# Side-chain edits at a nanobody interface with a Trk NAD-binding subunit

A helix-borne leucine, flanked by other nonpolar side chains and by histidines, marks the site considered here. The target is the NAD-binding subunit of the Trk K+ transport system from Streptomyces echinatus, possibly a single domain of it, and the binder is a 112-residue nanobody. All structures and binding effects described here are computed, not measured.

Target sequence: MSAPYLIGNAASEQVLRRAGITYARGLVCAVDSDAENVYITLIAHSLNPSLAIVSRASEAASAERLTHAGASSVVSPYITSGRRMALLAVRPHVVDFLEFTRAGSSDVRIEEIRFDADSRLVGRPLRQACGGALPLLIRRADGALEPNPDPETAVQAGDTMIVFGDPGALRPIEDD

Starting nanobody: EVQLVESGGGLVQAGGSLRLSCVASGIIIRDSFMAWYRQPPGNERDWVATILDDLEVEADSVKGRFTVSRDNAKNTLYLQMNSLEPEDTATYYCWDHQNKIWGQGTLVTVSS

The predicted pose of the binder on its target:
């Protein structure tokens, strides 16, 4: 699994094919031009409909076009920066906490765990499935989001769970 | 029930032209992501052209010869194929991205 994602300024079908787009699992479209990112997204998705595409948008109208062109996620540097500055002004310690969990300076992490039908944890209440880890959010298979889920809620196949904990708390869930 | 029905295929001599149609029913294709793919005999399905809103993109192999277009009033996607070559022989499929639906295909045979 040497190249699951591609990053680059790929403006042509030929460049994308040489980079292996037809068997890639993901693409990051991060060139400066919104129009070019739409173009790349549209071609890449046409060549590989299963591709997970994260695209950059400078403007809100471009974000909508990128989603329609097949982007899985759209990132806006200016909107993200403005939201972060607002959070620092109002909730500085929330920002500190998020940075603490991302940097390599602590053992605690926020992790994403996917449960498939083979998981031994499916059908168990969260209080039993998570042990010492704290479940923050469940995304159900149908896309429903359940923040701060009830500890009695059962884990279902197709769930993706956002959990917080140290390695000892997380390893049993990750190893499942 | 969502359906895509391709038509307009047939036998044509090299250098000729054909226009394929894909009529959509059960969905409105106005401004949506639609595409044409083709499967040459014994080969994998390959991308031909894509349209989203007014943005039209054709694969390098057909650039300058094929044009994708859409008639919103008729809920129909078109593929204009000019300067046909024997290598263009394939079954052509219409694709709707939103519903993940393929049409049944229409065969184009280009004789030399």
């Amino acid at each position: 699994m040497s190249a699951p994602y591609l990053i680059g300024n790929a403006a042509s079908e030929q460049v994308l094919r040489r980079a292996g787009i037809t068997y890639a699992r993901g693409l990051v479209c991060a060139v400066d031009s919104d129009a070019e990112n739409v173009y790349i997204t549209l071609i890449a998705h046409s060549l590989n409909p299963s591709l997970a595409i994260v695209s950059r948008a400078s403007e809100a109208a471009s974000a909508e076009r990128l989603t329609h062109a097949g982007a899985s996620s759209v990132v806006s540097p200016y909107i993200t920066s403005g939201r972060r500055m607002a959070l620092l002004a109002v909730r500085p310690h929330v920002v500190d906490f998020l940075e603490f969990t991302r940097a390599g300076s602590s053992d605690v992490r926020i992790e994403e765990i996917r449960f498939d039908a083979d998981s031994r944890l499916v059908g168990r209440p969260l209080r039993q499935a998570c042990g010492g880890a704290l479940p923050l959010l469940i995304r159900r298979a149908d896309g429903a989001l359940e923040p701060n889920p009830d500890p009695e809620t059962a884990v279902q196949a197709g769930d993706t769970m956002i959990v917080f904990g140290d390695p000892g708390a997380l390893r049993p869930i990750e190893d499942d | 029930e969502v359906q895509l029905v391709e038509s307009g295929g047939g036998l044509v001599q090299a250098g000729g032209s054909l226009r394929l149609s894909c009529v959509a029913s059960g969905i409105i294709i106005r401004d949506s992501f639609m595409a044409w793919y083709r499967q040459p005999p014994g080969n994998e399905r390959d991308w031909v052209a894509t349209i989203l809103d007014d943005l039209e993109v054709e694969a390098d192999s057909v650039k300058g010869r094929f044009t994708v277009s859409r008639d919103n009033a008729k809920n129909t996607l078109y593929l204009q194929m000019n300067s046909l070559e024997p290598e263009d022989t394939a079954t052509y499929y219409c694709w709707d991205h939103q519903n993940k639906i393929w049409g049944q295909g229409t065969l184009v045979t280009v004789s030399s």

Numbering is sequential along each chain rather than by an antibody scheme. The leucine is target L42, which the starting binder contacts through F33 in CDR1 and T50, L52 and L55 in CDR2. Binder framework residues Y37 and W47 meet target S46, and H97 in CDR3 meets target H45. Each step edits the binder and is compared with the parent sequence, the best design up to that point.

## Step 1: L55W

Binder L55 rests against target L42. The L55W mutant looks like a step backward in predicted binding. The model cannot place it reliably, so contacts offer no explanation, although the larger ring may not fit among its present neighbors.

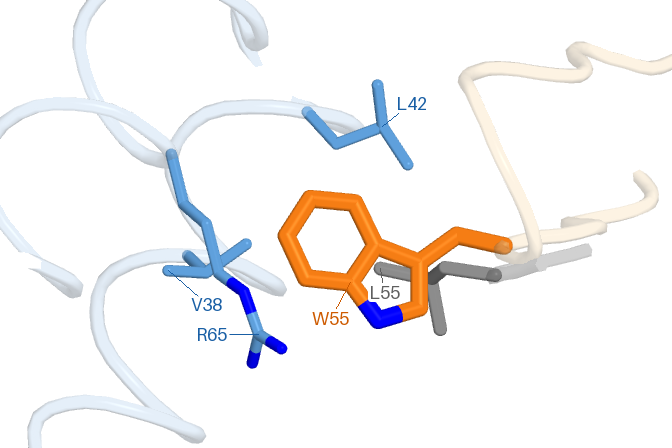
L55W near target V38, L42 and R65, with the old side chain gray, the new one orange and target residues blue. Throughout, dashed lines are the polar contacts of just the one model drawn; the text counts only contacts that most of the models share.

## Step 2: L52T/V57P/K100R

L52 contacts target L42, H68 and A69, V57 contacts Y39 and I43, and K100 has no stable partner. It would seem that these edits leave predicted affinity far lower. The binding mode becomes uncertain. Threonine offers less nonpolar surface and proline constrains the backbone, but their effects cannot be separated.

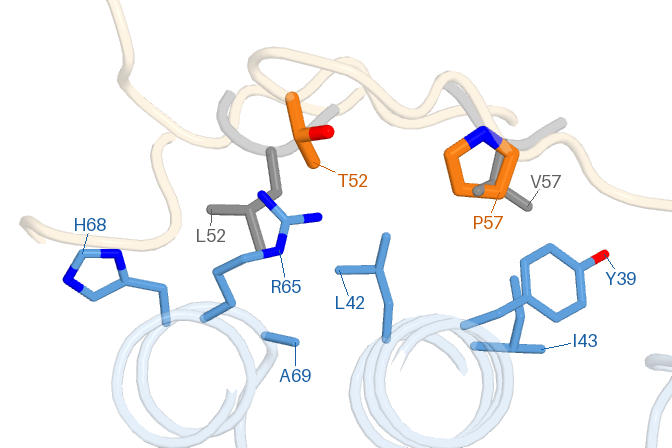
V57P and L52T with target Y39, L42, I43, R65, H68 and A69.

## Step 3: L52E/A59Y

L52 lies on target L42, H68 and A69, while A59 only grazes E13. If both edits are made, binding is expected to be much poorer. No dependable complex emerges. Burying a carboxylate against nonpolar residues could be costly, though the tyrosine may also contribute.

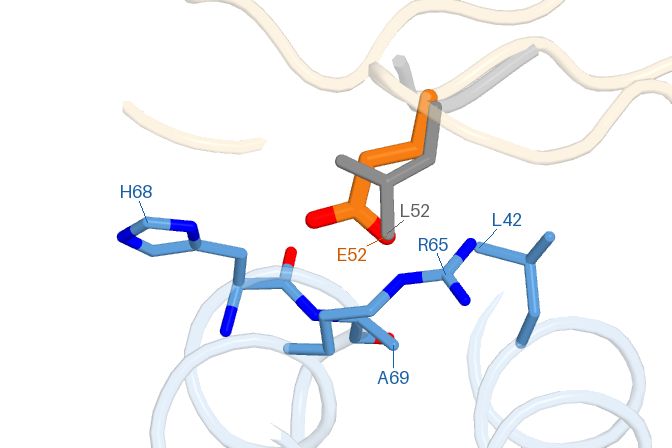
L52E laid onto the parent's pose, with target L42, R65, H68 and A69.

## Step 4: V57M

V57 sits against target Y39 and I43. In the V57M variant, modelled recognition of the target is intact, and the parent sequence stays. Methionine keeps these contacts and reaches L42, while binder W47 loses I43. The gain and loss may cancel.

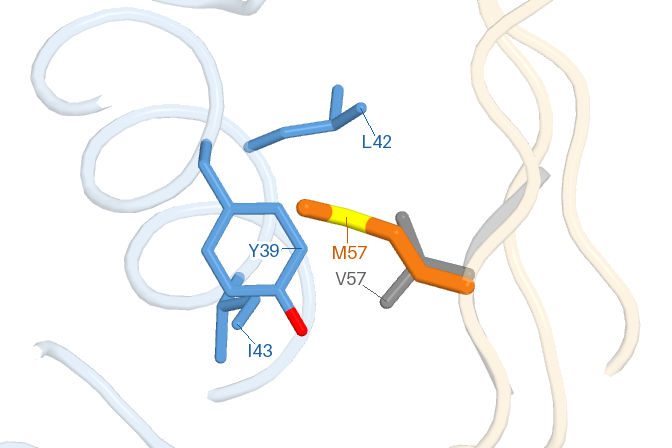
V57M with target Y39, L42 and I43.

## Step 5: F33K/A59Y

F33 contacts target L42, H45 and A69, and A59 brushes E13. The double mutant looks like a setback in the prediction. Its placement is unreliable. Lysine may be a poor match for this largely nonpolar patch, but A59Y, shared with step 3, could equally be responsible.

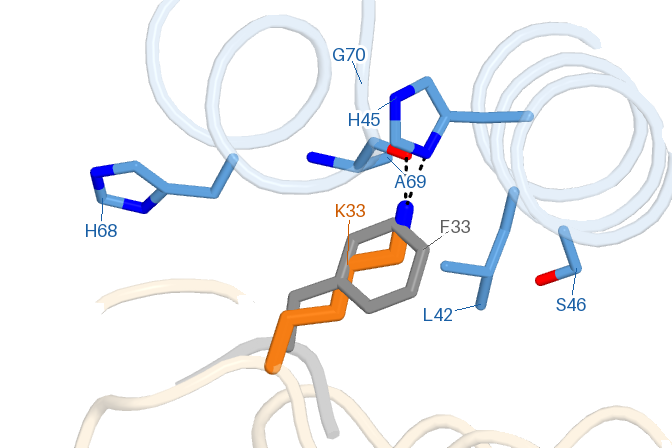
F33K with target L42, H45, S46, H68, A69 and G70.

## Step 6: L52I/D53S/L55Y

Both leucines touch target L42, L52 also meets H68 and A69, and D53 forms a salt bridge with R65. These edits appear to leave computed affinity far lower. No trustworthy pose is found, and the loss cannot be divided among altered branching, a removed charge and an added ring.

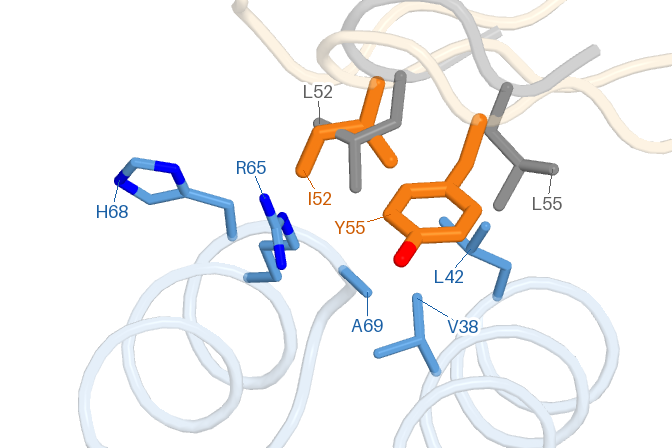
L52I and L55Y with target V38, L42, R65, H68 and A69.

## Step 7: L52P/D53E/A59L

L52 covers target L42, H68 and A69, D53 pairs with R65, and A59 skirts E13. With these edits, binding is predicted to be much poorer. The model settles on no clear arrangement. Glutamate conserves the charge, so proline distorting CDR2 is a plausible but untested cause.

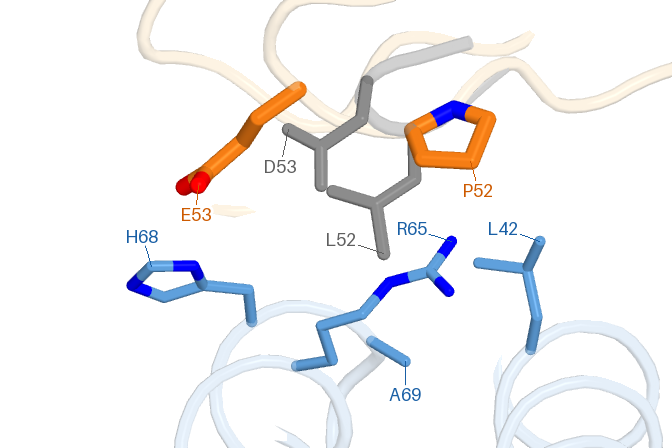
L52P and D53E laid onto the parent's pose, with target L42, R65, H68 and A69.

## Step 8: D53V

D53 forms the salt bridge with target R65. In the D53V variant, predicted recognition is essentially unchanged, and the parent sequence is retained. Valine finds no lasting partner, while binder L55 gains contact with Y39. The salt bridge seems dispensable here, perhaps because water competes for both charges.

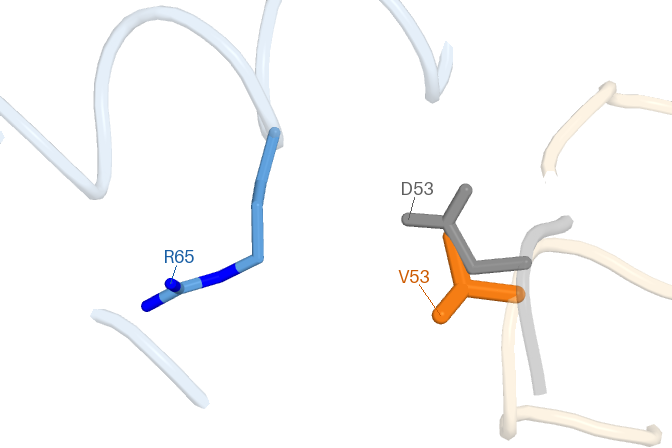
D53V with target R65.

## Step 9: F33A/L52F/V57I

F33 contacts target L42, H45 and A69, L52 contacts L42, H68 and A69, and V57 contacts Y39 and I43. The triple mutant looks like an improvement in predicted binding and becomes the parent sequence.

F52 keeps the leucine's partners and adds V38 and R65, while A33 only skims L42 and H68. I57 extends to L42 and binder Q98 gains H68, although W47 loses I43 and T50 loses L42. Shrinking residue 33 may make room for a ring at 52 that covers the site more broadly, but no edit is tested alone.

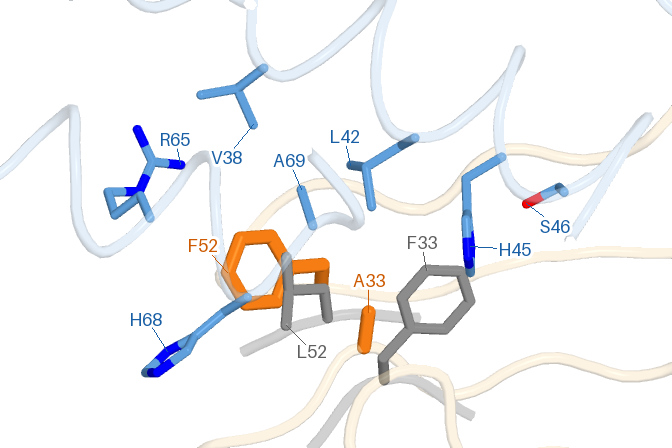
L52F and F33A with target V38, L42, H45, S46, R65, H68 and A69.

## Step 10: L55W

In the new parent sequence, L55 still rests on target L42. It would seem that L55W leaves predicted affinity higher, and the edit is carried forward.

The indole spans V38, Y39 and L42, and binder H97 gains contact with A69. The same edit was unfavorable in step 1, so its value depends on the background. The changes at 33, 52 and 57 may position CDR2 so that the broad ring can lie against the helix.

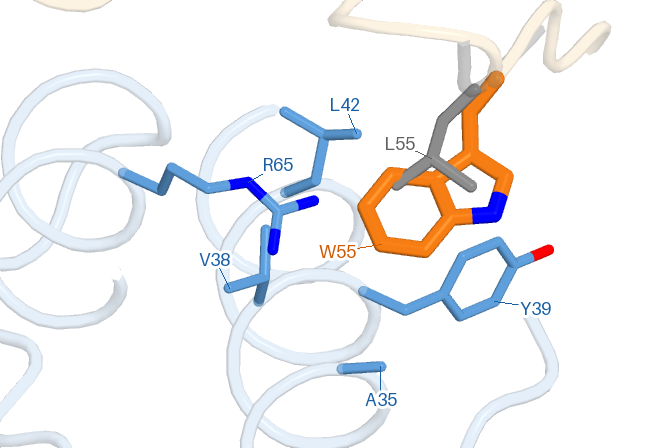
L55W with target A35, V38, Y39, L42 and R65.

## Step 11: T50V/A59V

T50 hydrogen-bonds to target S46, and A59 lightly touches E13. If both become valine, binding is expected to be poorer. The binder adopts a different pose, with V50 against Y39 and V59 grazing A35. Valine resembles threonine in shape but lacks its hydroxyl, so the lost bond may have helped fix the orientation. A59V could also play a part.

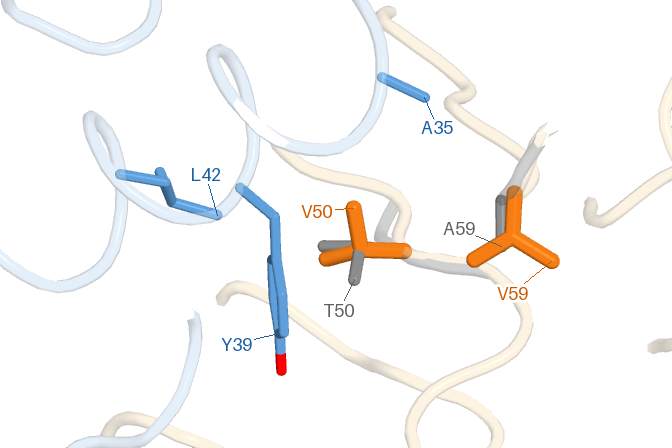
T50V and A59V with target A35, Y39 and L42, the old binder laid onto the new pose.

## Step 12: I57D/H97Y

I57 contacts target Y39 and I43. H97 lies against L42, H45 and A69 and hydrogen-bonds to S46 and the A69 backbone. In the I57D/H97Y variant, computed recognition is far poorer. The pose is indeterminate. Either a charge on a nonpolar patch or an oversized ring at a hydrogen-bonding position could account for this.

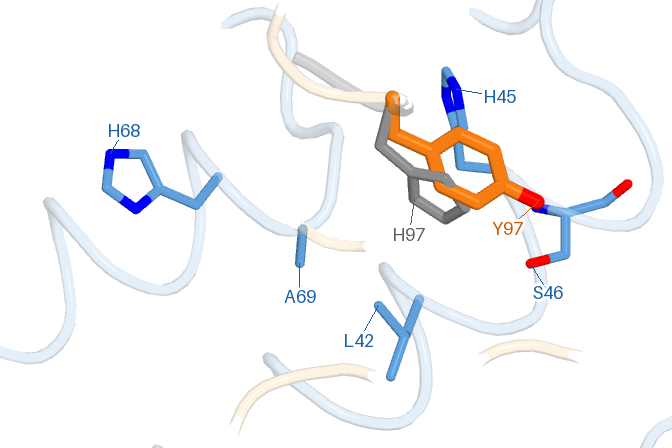
H97Y laid onto the parent's pose, with target L42, H45, S46, H68 and A69.

## Step 13: D31N/F52H/I57F

D31 makes a backbone hydrogen bond with target H68, F52 covers V38, L42, R65, H68 and A69, and I57 meets Y39 and I43. The mutant looks like a large step backward in the model. It cannot be positioned with confidence. Histidine may be too polar at 52, or phenylalanine too bulky at 57.

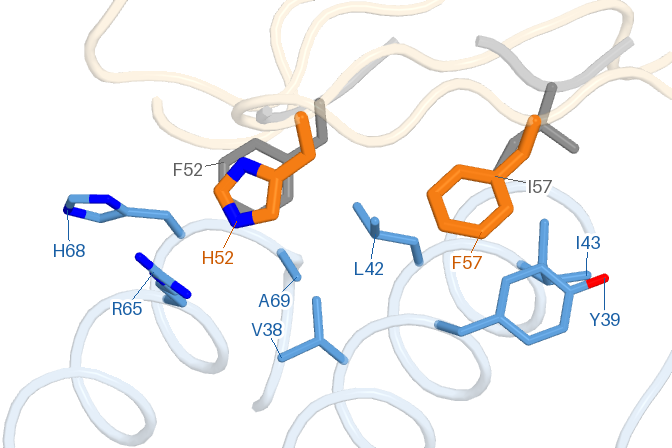
F52H and I57F with target V38, Y39, L42, I43, R65, H68 and A69.

## Step 14: D31T/D53E

D31 makes its backbone bond with target H68, and D53 pairs with R65. Together the edits appear to leave predicted affinity higher, and both enter the parent sequence. T31 and E53 preserve those interactions, and binder H97 settles more closely against S46. The longer glutamate may reach R65 more comfortably, but such similar contacts do not explain the gain or assign it to either edit.

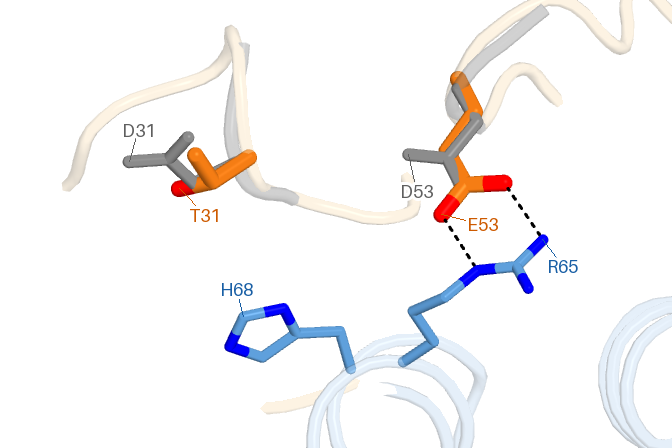
D31T and D53E with target R65 and H68.

## Step 15: W55I/Q98R/K100N

W55 spans target V38, Y39 and L42, Q98 contacts H68, and K100 brushes H45 and P49. If these edits are made, binding is predicted to be much poorer.

I55 retains only L42, R98 adds a hydrogen bond to H68, and N100 has no stable partner. Elsewhere, binder E53, I57 and H97 gain interactions with R65, L42 and H45, respectively, while Y37 loses P49, T50 loses L42 and W95 loses its bond to H45. Reduced coverage at 55 is a likely contributor, consistent with step 10, though the CDR3 edits may also matter.

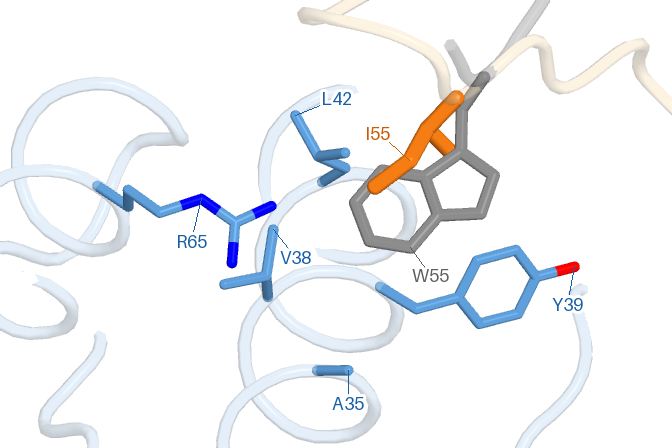
W55I with target A35, V38, Y39, L42 and R65.

## Step 16: T31V/I57S

T31 holds the backbone bond with target H68, and I57 lies on Y39 and I43. In the T31V/I57S variant, modelled recognition is poorer. V31 merely grazes H68, without the bond, and S57 hardly reaches I43. Serine is probably too small and polar for this patch, but either loss could matter.

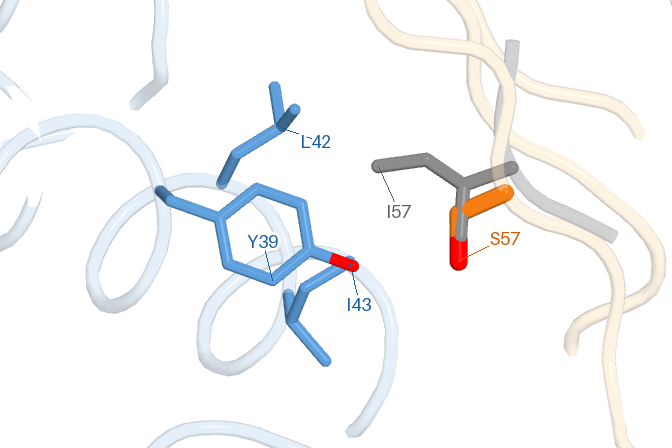
I57S with target Y39, L42 and I43.

## Step 17: F52P/W55Y/A59S

F52 and W55 share target V38 and L42 and extend to R65, H68, A69 and Y39, while A59 skirts E13. The mutant looks like a major setback in predicted binding. No reliable pose results. Shrinking both aromatic residues plausibly removes much of the nonpolar interface, and proline may also strain the loop.

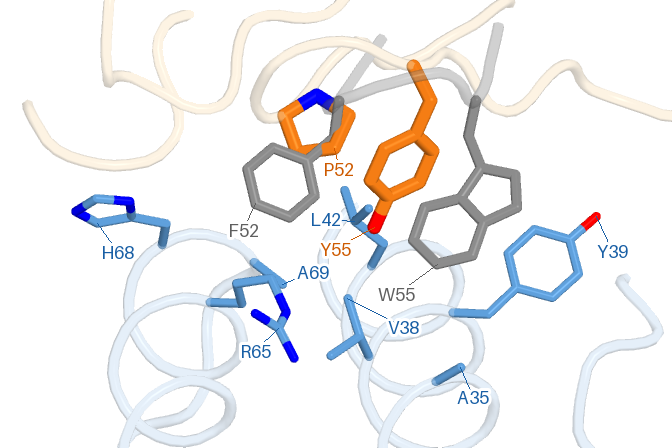
F52P and W55Y with target A35, V38, Y39, L42, R65, H68 and A69.

## Step 18: F52M

F52 contacts target V38, L42, R65, H68 and A69. It would seem that F52M leaves computed affinity far lower. The variant has no well-defined pose. Because this is a lone edit, it suggests that hydrophobicity is insufficient in this background and that the flat, rigid ring matters.

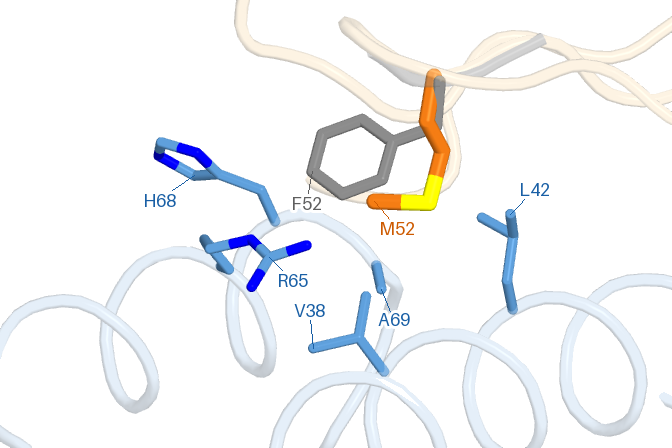
F52M laid onto the parent's pose, with target V38, L42, R65, H68 and A69.

## The resulting design

The best design is that of step 14, carrying D31T/F33A/L52F/D53E/L55W/V57I. It is predicted to bind far better than the starting nanobody, with a confidently modelled interface.

Final nanobody: EVQLVESGGGLVQAGGSLRLSCVASGIIIRTSAMAWYRQPPGNERDWVATIFEDWEIEADSVKGRFTVSRDNAKNTLYLQMNSLEPEDTATYYCWDHQNKIWGQGTLVTVSS

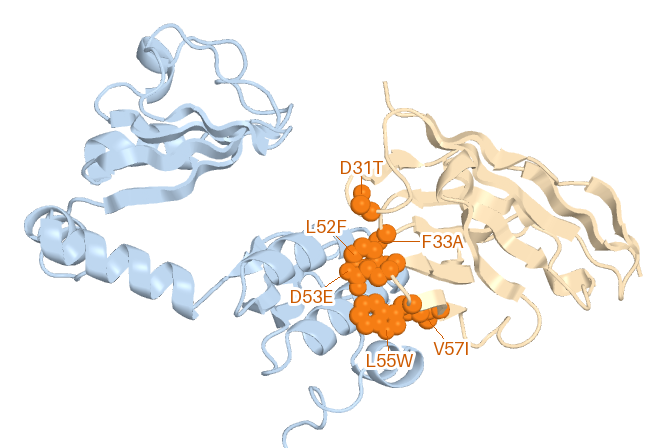
The whole final complex, with the target pale blue, the binder pale orange and side chains that differ from the start as orange spheres.

## What the target wants from a binder

The predictions favor broad nonpolar coverage of target V38, Y39, L42 and I43 by CDR2. Binder position 52 does best with phenylalanine, accompanied by alanine at 33. Position 57 suits a medium-sized nonpolar side chain, and tryptophan at 55 helps once A33, F52 and I57 are present. These positions and 97 have the clearest roles at the center of the interface.

Around this core, the favored design keeps hydrogen bonds from binder Y37, T50 and H97 to target S46, from W95 to H45, and between the T31 backbone and H68, with W47 against E13, S46 and L47. Glutamate at 53 pairs with target R65, although that salt bridge appears optional in the starting background.

The predictions argue against methionine at 52 and, less directly because the edits come in combination, against proline or polar residues at 52 and 57, smaller replacements for W55, loss of the T50 hydroxyl, tyrosine at 97 and enlargement of A59. Bulky side chains are best judged together with their neighbors, since the same tryptophan lowers predicted binding in one background and raises it in another.